# Nanobody mutations at a mixed hydrophobic and charged site on HPr

The site addressed here, on the phosphocarrier protein HPr from Borreliaceae, poses a problem of mixed chemistry. Its helices expose hydrophobic side chains close to charged and hydroxyl-bearing ones, so a binder has to cover a greasy surface without stripping the polar neighbors of their partners. All structures and effects on binding described here are computed by a prediction model, and none is measured.

Target sequence: MVKKEATIKAINGLHVRPASTFVKRAKEYISDVSIEADGKSVSGKSLFRLQTLELSVGKKLLVCADGADEERAANELAELIESFKE

Starting nanobody (VHH) sequence: QVQLVESGGGLVQAGGSLRLSCAASGSKERISTMGWYRQAPGKQRDFLAVIDLNVDPQYADSVKGRFTISRDNAKNTAYLQMNSLKVEDTAVYYCAAEWGPSSYGFYWGQGTQVTVSS

Co-folded model of the target and the binder:
């Protein structure tokens, strides 16, 4: 398992549009993907579950990947999260 | 393929109640999760509530205590009971569903207008 910290940069947080993009990308990895924030852990491959975290701008989270491509998944998905502007 | 049909929207006075329904069809029993979002004019589409087959609903903080999500698995239908409605609850309300054991499909309804007048 690899955990990578990311900070929400999107002004509107991880709302439906960037969250959908994240989920689509996360599903391309073999690894199980989870997001940890505020003492909660949810699947990074479920749009509904990701939305329950209500991640606002400036919030820190962990991208957790466990599987054959875990290092690449954690790194690339953390970068994707920080790339969202709106 | 899945189709989601919302009903129950309309005009209501502040303090009133509405119950929204979302009937899913075209599914072969793989709707795992259903939920509700809303979009006010000029705003982002906001998460409201989600319920899955294990029946532990989750809510956005903005609607906790006023809105209740439920589902009837025999009818593949989700409900949103909205009480103590405020003018700021005016929006298009969208049903959404995830299907398949790994949640690999996600579907939106067409939306239903809710207008709360003072």
């Amino acid at each position: 398992m690899v955990k990578k910290e990311a900070t929400i940069k999107a002004i509107n947080g991880l709302h439906v549009r960037p969250a959908s993009t994240f989920v689509k990308r996360a599903k391309e990895y073999i690894s199980d993907v989870s997001i940890e924030a505020d003492g909660k852990s949810v699947s990074g491959k479920s749009l509904f579950r990701l939305q329950t975290l209500e991640l606002s701008v400036g919030k820190k989270l962990l991208v957790c990947a466990d599987g054959a491509d875990e290092e690449r998944a954690a790194n690339e998905l953390a970068e994707l999260i920080e790339s969202f502007k709106e | 393929q899945v189709q989601l049909v919302e009903s129950g929207g309309g005009l209501v006075q502040a303090g009133g109640s509405l119950r929204l329904s979302c009937a899913a069809s075209g599914s072969k029993e793989r709707i795992s999760t259903m939920g509700w979002y809303r979009q006010a004019p000029g705003k982002q589409r906001d998460f409201l509530a989600v319920i899955d087959l294990n029946v532990d609903p989750q809510y956005a903080d903005s609607v906790k205590g006023r809105f209740t999500i439920s589902r009837d698995n025999a009818k593949n239908t989700a409900y949103l009971q909205m009480n103590s409605l405020k003018v700021e609850d005016t929006a298009v309300y969208y049903c959404a569903a995830e299907w398949g054991p790994s949640s690999y499909g996600f579907y939106w309804g067409q939306g239903t207008q809710v207008t709360v007048s003072s």

Numbering runs sequentially along each chain and follows no antibody scheme. In the starting complex, the binder's three variable loops (CDR1, CDR2 and CDR3) and part of its framework meet helical residues of the target, including Val16, Lys27, Leu47, Phe48, Arg49, Gln51 and Thr52, along with loop residues His15, Ser46 and Glu54. Each round mutates the running best, initially the starting design, and is compared with it.

## Round 1: CDR3 positions 103 and 104

The binder receives tyrosine in place of Ser103 and glycine in place of Tyr104. Both original residues hydrogen-bond to target Lys27 through the backbone. Predicted affinity is essentially unchanged, and the starting design stays. Tyr103 keeps its backbone bond and rests against target Ser46, while Gly104 only grazes Lys27 and binder Gln58 loses its hydrogen bond to target Arg49. The new ring may compensate for the one removed next door.

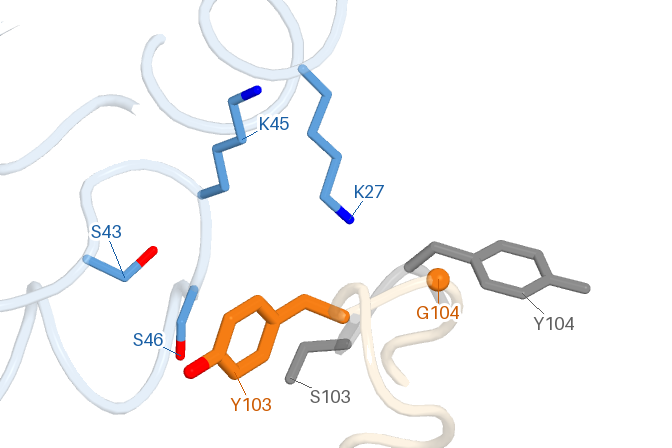
Tyrosine in place of Ser103 and glycine in place of Tyr104 near target Lys27, Ser43, Lys45 and Ser46, with old side chains gray, new ones orange and target residues blue. Only one of the repeated predictions is pictured each time, with dashes for its possible hydrogen bonds; the text goes by what most predictions agree on, which may be fewer bonds.

## Round 2: positions 59 and 103

This round puts serine in place of Tyr59, a CDR2 residue that brushes target Glu54, and aspartate in place of Ser103, whose backbone bonds to target Lys27. By the model, the variant is about as likely to bind, and it is not kept. Neither new residue holds a lasting contact, which suggests that the lost interactions contribute little.

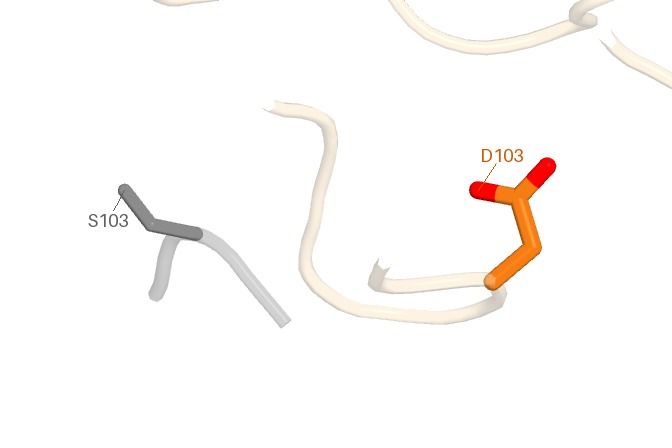
Aspartate in place of Ser103, with the old binder laid onto the new pose and no target residue close enough to draw.

## Round 3: CDR1 position 33

The mutation is glutamate in place of Thr33, which lies against target Phe48. Predicted affinity increases, and the variant becomes the running best. Glu33 still touches Phe48, and it now also reaches target Arg49 and forms a salt bridge, while binder Gln58 gives up its hydrogen bond to that arginine. Glutamate probably suits this boundary because its methylene groups can flank the ring while its carboxylate meets the positive charge.

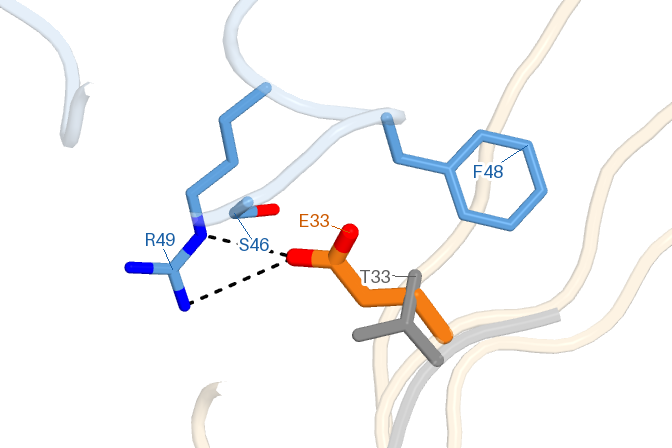
Glutamate in place of Thr33, with target Ser46, Phe48 and Arg49.

## Round 4: CDR1 position 35

Here the binder has serine in place of Gly35, which makes only marginal contact with target Phe48. The variant is far less likely to bind, by the model, and is dropped. No reliable binding arrangement emerges. Glycine's lack of a side chain may leave room for the phenyl ring, room that even serine would crowd.

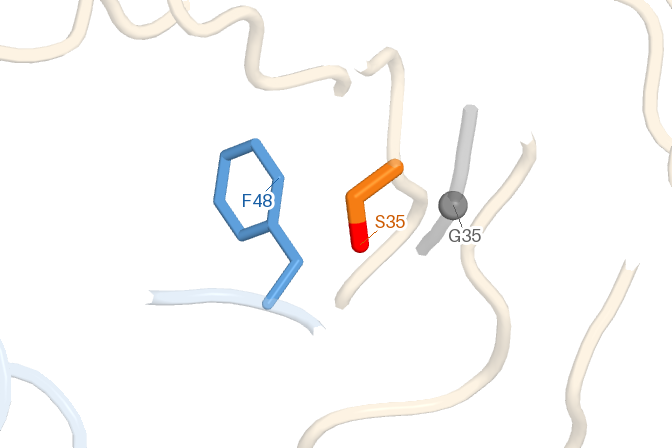
Serine in place of Gly35, with target Phe48.

## Round 5: CDR2 position 58

The variant carries asparagine in place of Gln58, which in the running best leans on target Thr52. Predicted affinity hardly moves, so glutamine stays. Asn58 makes the same contact, and shortening the amide side chain appears to matter little.

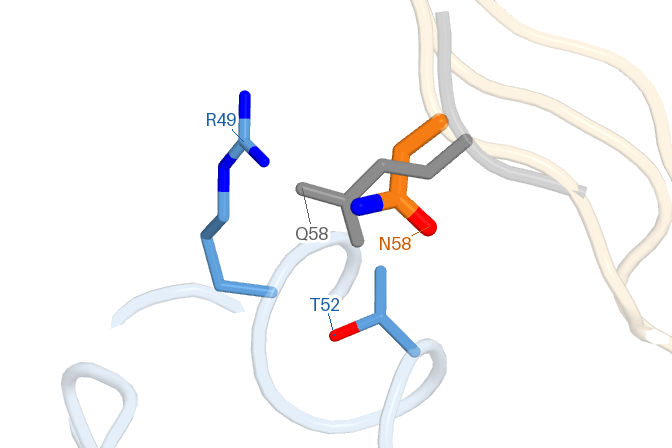
Asparagine in place of Gln58, with target Arg49 and Thr52.

## Round 6: CDR3 position 96

Glycine is introduced in place of Ala96, whose methyl group meets target Phe48. Predicted affinity decreases sharply, and the mutation is discarded. The model cannot place this binder with confidence. Removing the methyl group may leave a gap beside the ring, or loosen the backbone at the base of CDR3.

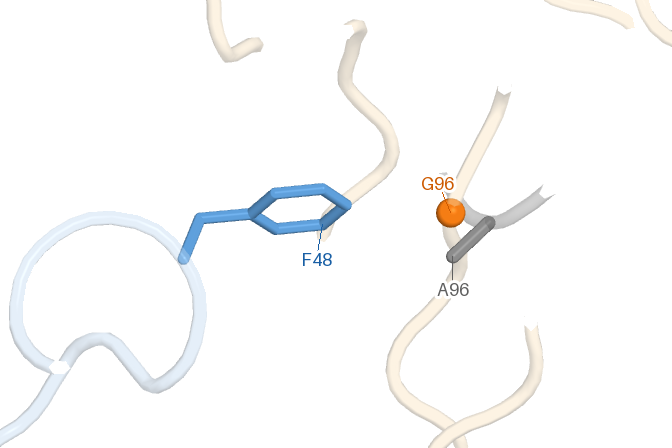
Glycine in place of Ala96, with target Phe48.

## Round 7: CDR3 position 96

The same contact with target Phe48 is altered by aspartate in place of Ala96. By the model, this variant is much less likely to bind, and alanine is retained. Again the complex has no dependable geometry. A carboxylate would be costly to bury against a phenyl ring, and together with the glycine result this suggests a need for a small nonpolar side chain.

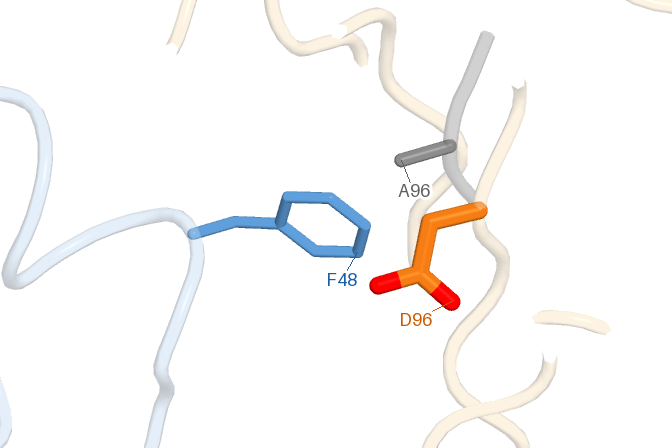
Aspartate in place of Ala96, with target Phe48.

## Round 8: CDR3 position 102

This variant has asparagine in place of Ser102, which has no persistent contact with the target. Predicted affinity stays about level, and the running best stands. Asn102 skims target Lys27, while binder Ser103 gains a backbone hydrogen bond to that lysine and binder Tyr104 stops resting on it. These small exchanges may offset one another.

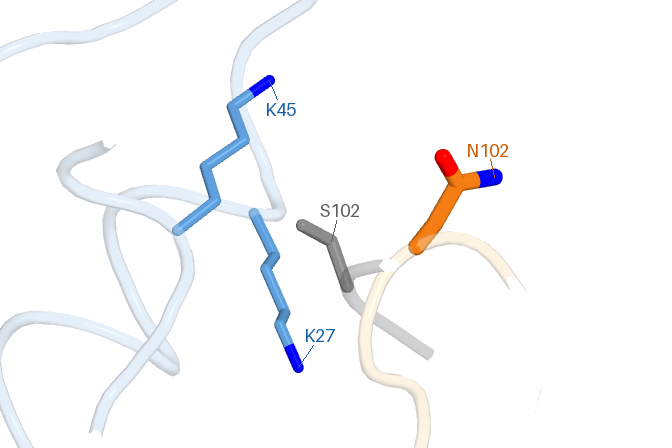
Asparagine in place of Ser102, with target Lys27 and Lys45.

## Round 9: CDR2 position 58

The binder takes threonine in place of Gln58, the residue lying against target Thr52. The model rates it more likely to bind, and Thr58 is carried forward. The contact partner is still Thr52, so the contacts do not explain the gain. Since asparagine makes no difference, shortening alone seems insufficient, and threonine's branched shape may fit better or steady the local backbone.

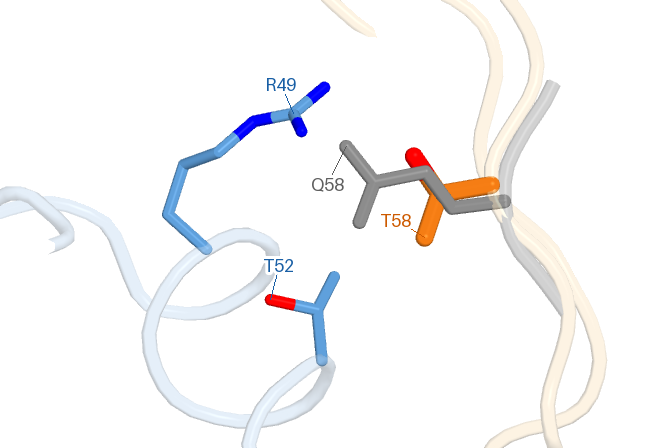
Threonine in place of Gln58, with target Arg49 and Thr52.

## Round 10: CDR3 position 98

The mutation is alanine in place of Glu98. This glutamate touches target Ser46 and Phe48 and hydrogen-bonds to Ser46 and to the backbone of Leu47 and Phe48. A large decrease in predicted affinity follows, so Glu98 stays.

Ala98 retains only a faint contact with Phe48, and the interface shifts. Binder Glu33 bonds to Ser46, binder Val50 and Asp56 engage target Arg49, and binder Asp61 loses its backbone bond to target Glu54. These new contacts apparently cannot replace a carboxylate that caps the exposed backbone NH groups at the start of a target helix.

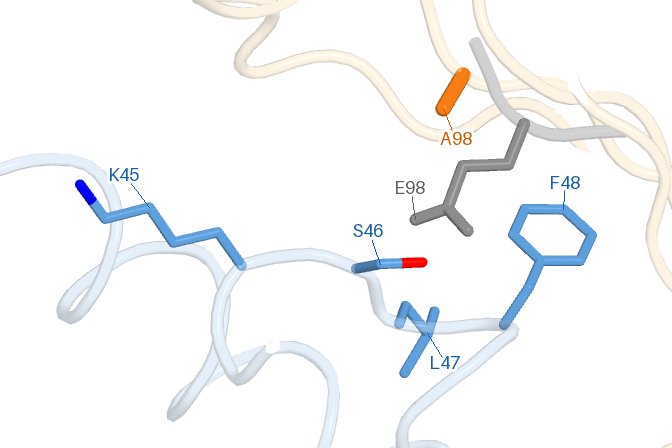
Alanine in place of Glu98, with target Lys45, Ser46, Leu47 and Phe48.

## Round 11: CDR3 positions 97 and 104

This round combines proline in place of Ala97, which just reaches target Phe48, with isoleucine in place of Tyr104, which rests on target Lys27. Predicted affinity decreases steeply, and neither is kept. The model finds no convincing placement. Proline could distort the backbone between Ala96 and Glu98, and isoleucine could fit poorly where a flat ring lay, but the two effects cannot be separated.

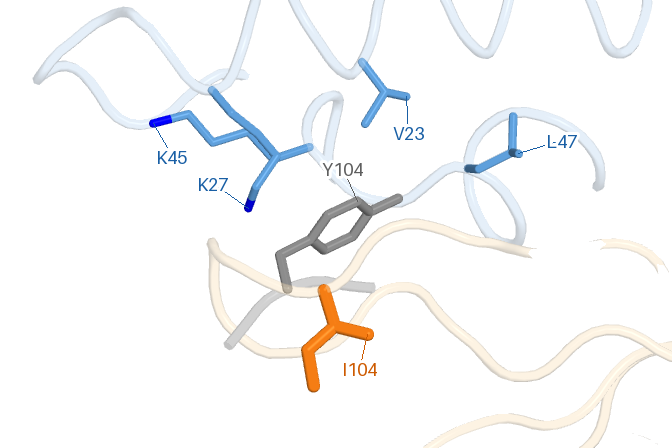
Isoleucine in place of Tyr104, with the variant laid onto the earlier design's pose beside target Val23, Lys27, Lys45 and Leu47.

## Round 12: CDR2 position 50

The binder receives tryptophan in place of Val50, another residue in contact with target Phe48. It is far less likely to bind, by the model, and valine remains. No well-defined complex is predicted. The indole is hydrophobic but probably too bulky for the space beside the target's ring.

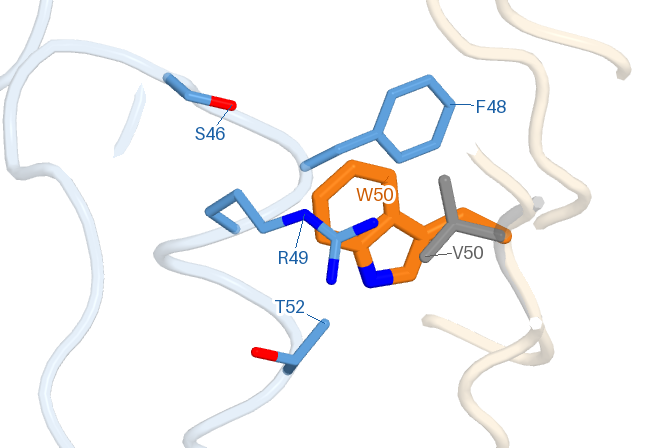
Tryptophan in place of Val50, with the variant laid onto the earlier design's pose beside target Ser46, Phe48, Arg49 and Thr52.

## Round 13: positions 35 and 50

The mutations are serine in place of Gly35 and isoleucine in place of Val50. The glycine lightly borders target Phe48, and the valine sits against it. Predicted affinity decreases greatly, and the pair is set aside. The binder's placement is again uncertain. Ser35 alone has a similar effect in round 4, so this result does not show whether isoleucine is tolerated.

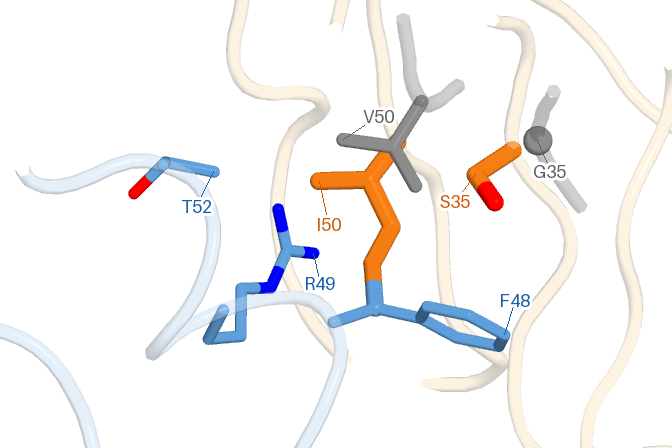
Isoleucine in place of Val50 and serine in place of Gly35, with target Phe48, Arg49 and Thr52.

## Round 14: CDR3 position 105

Aspartate is introduced in place of Gly105, which has no stable contact with the target. Predicted affinity increases, making this the running best. Asp105 itself only grazes target Lys27, but the neighboring Tyr104 gains a backbone hydrogen bond to Lys27, a hydrogen bond to Ser43 on a target strand, and contact with target Lys45. Replacing the flexible glycine may settle the loop so that the tyrosine seats well, and the negative charge may suit the nearby lysines.

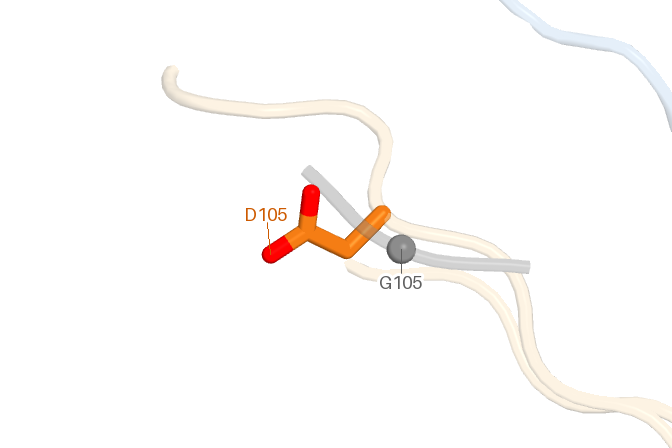
Aspartate in place of Gly105, with no target residue close enough to draw.

## Round 15: positions 31 and 102

The variant has proline in place of Ile31 in CDR1 and aspartate in place of Ser102 in CDR3. Neither original residue touches the target consistently. By the model, the variant is more likely to bind, and both mutations are carried forward. The new residues also lack steady contacts, leaving the gain unexplained. Loop stiffening and longer-range charge attraction are both possible, and neither mutation can be credited alone.

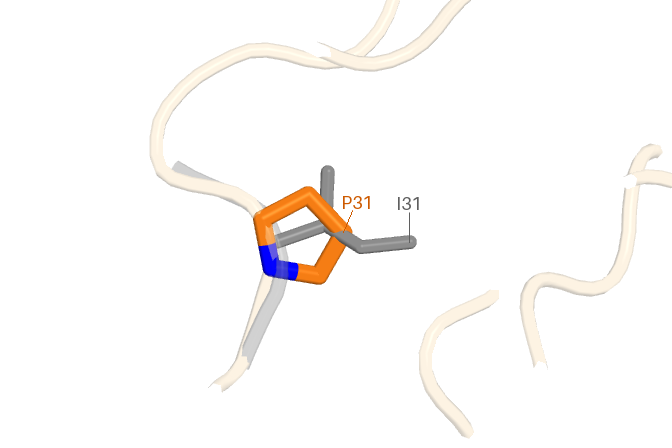
Proline in place of Ile31, with no target residue close enough to draw.

## Round 16: CDR3 position 104

This round puts alanine in place of Tyr104. The tyrosine now lies against target Lys27, Lys45 and Ser46, with a hydrogen bond to Ser43 and a backbone bond to Lys27. Predicted affinity decreases, and tyrosine is retained. Ala104 keeps only a glancing contact with Lys27, so the lost ring and hydroxyl are the likely cause. Glycine is tolerated here in round 1, but that variant has a tyrosine next door and lacks Asp105.

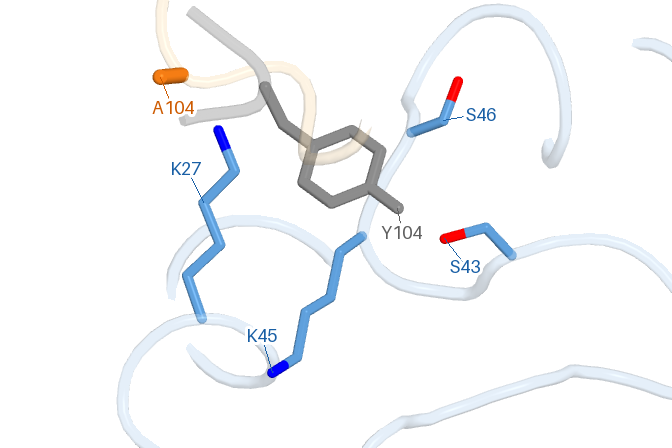
Alanine in place of Tyr104, with target Lys27, Ser43, Lys45 and Ser46.

## Round 17: CDR3 position 98

Alanine in place of Glu98 is tested on the current running best, where the glutamate touches target Ser46 and Phe48 and bonds to Ser46 and the Leu47 backbone. The model finds the variant much less likely to bind, and it is discarded. This time no trustworthy arrangement is found. The mutations adopted since round 10 apparently do not relieve the dependence on this glutamate.

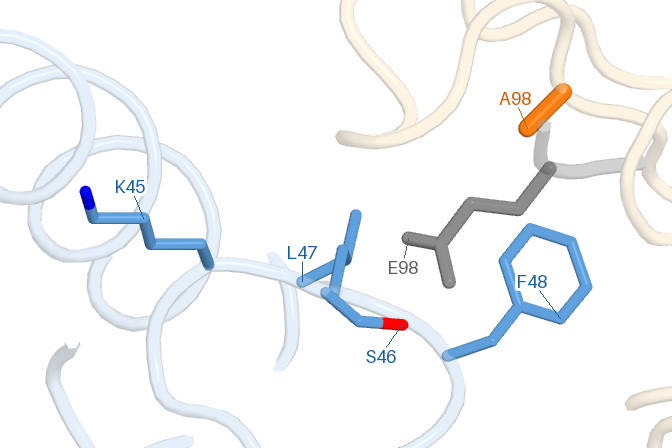
Alanine in place of Glu98, with target Lys45, Ser46, Leu47 and Phe48.

## Round 18: positions 55 and 104

The binder carries glycine in place of Val55, a CDR2 residue without lasting target contact, and alanine in place of Tyr104, which spans target Lys27, Ser43, Lys45 and Ser46. A decrease in predicted affinity leaves the running best unchanged. Gly55 does not engage the target, and Ala104 merely brushes Lys27. The result resembles round 16, so losing the tyrosine probably accounts for it.

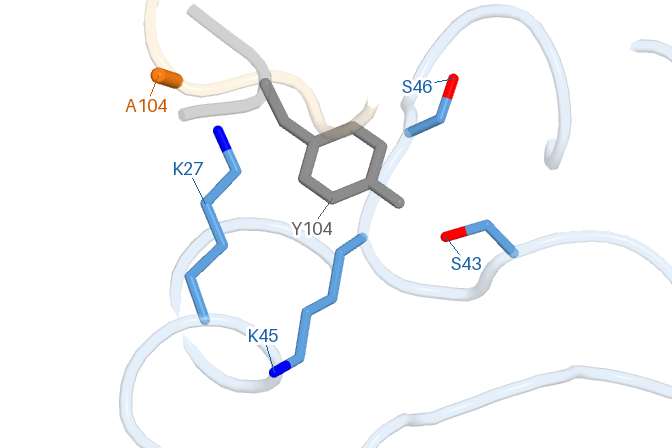
Alanine in place of Tyr104, with target Lys27, Ser43, Lys45 and Ser46.

## Round 19: positions 29 and 104

This variant pairs serine in place of Glu29, a CDR1 residue with no steady hold on the target, with alanine in place of Tyr104, the ring beside target Lys27 and Lys45. It is less likely to bind, by the model, and is not adopted. Ser29 adds no regular contact, and Ala104 scarcely reaches Lys27. The missing tyrosine is again a sufficient explanation.

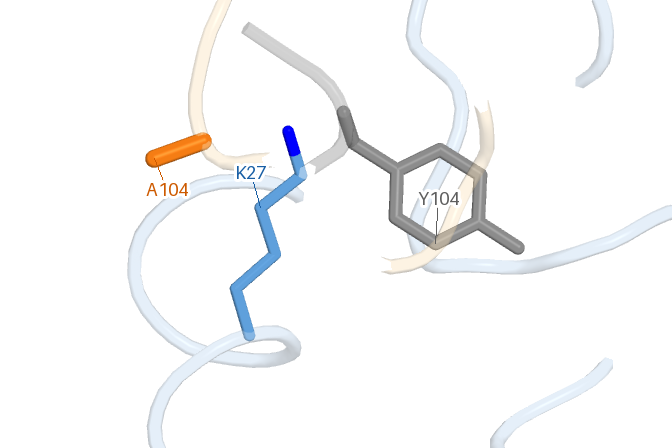
Alanine in place of Tyr104, with the old binder laid onto the new pose beside target Lys27.

## The resulting design

The best design overall is that of round 15, which differs from the start by Pro31, Glu33, Thr58, Asp102 and Asp105. Its predicted affinity is far higher than that of the starting design, and the model is confident in its interface.

Final nanobody sequence: QVQLVESGGGLVQAGGSLRLSCAASGSKERPSEMGWYRQAPGKQRDFLAVIDLNVDPTYADSVKGRFTISRDNAKNTAYLQMNSLKVEDTAVYYCAAEWGPDSYDFYWGQGTQVTVSS

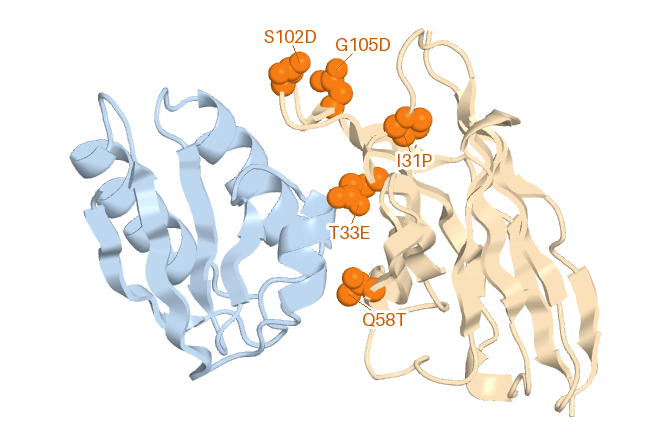
The whole final complex, with the target pale blue, the binder pale orange and the side chains that differ from the start as orange spheres.

## What the predictions favor at this site

The predictions favor a close-fitting pocket around target Phe48, with glycine at binder position 35, alanine at 96 and valine at 50. Binder Tyr37 and Phe106 also border that ring. Framework residues extend the interface, with Tyr37 and Trp108 on target Val16, Phe47 on target Gln51 and Thr52, Gln44 bonded to target His15, and Asp61 making a backbone bond to target Glu54 despite their like charges. These supporting positions are untested.

Around the pocket, the model prefers acidic side chains with well-placed partners: Glu98 at target Ser46 and the adjoining helix backbone, and Glu33 at target Arg49. It also favors threonine at 58 against target Thr52, and tyrosine at 104 across target Lys27, Ser43 and Lys45, apparently helped by Asp105. Pro31 and Asp102 are supported only as a pair.

The changes to avoid, by these predictions, are added bulk or buried charge beside Phe48, removal of the Ala96 methyl group, proline at 97 together with isoleucine at 104, and trimming Glu98 or Tyr104 to alanine.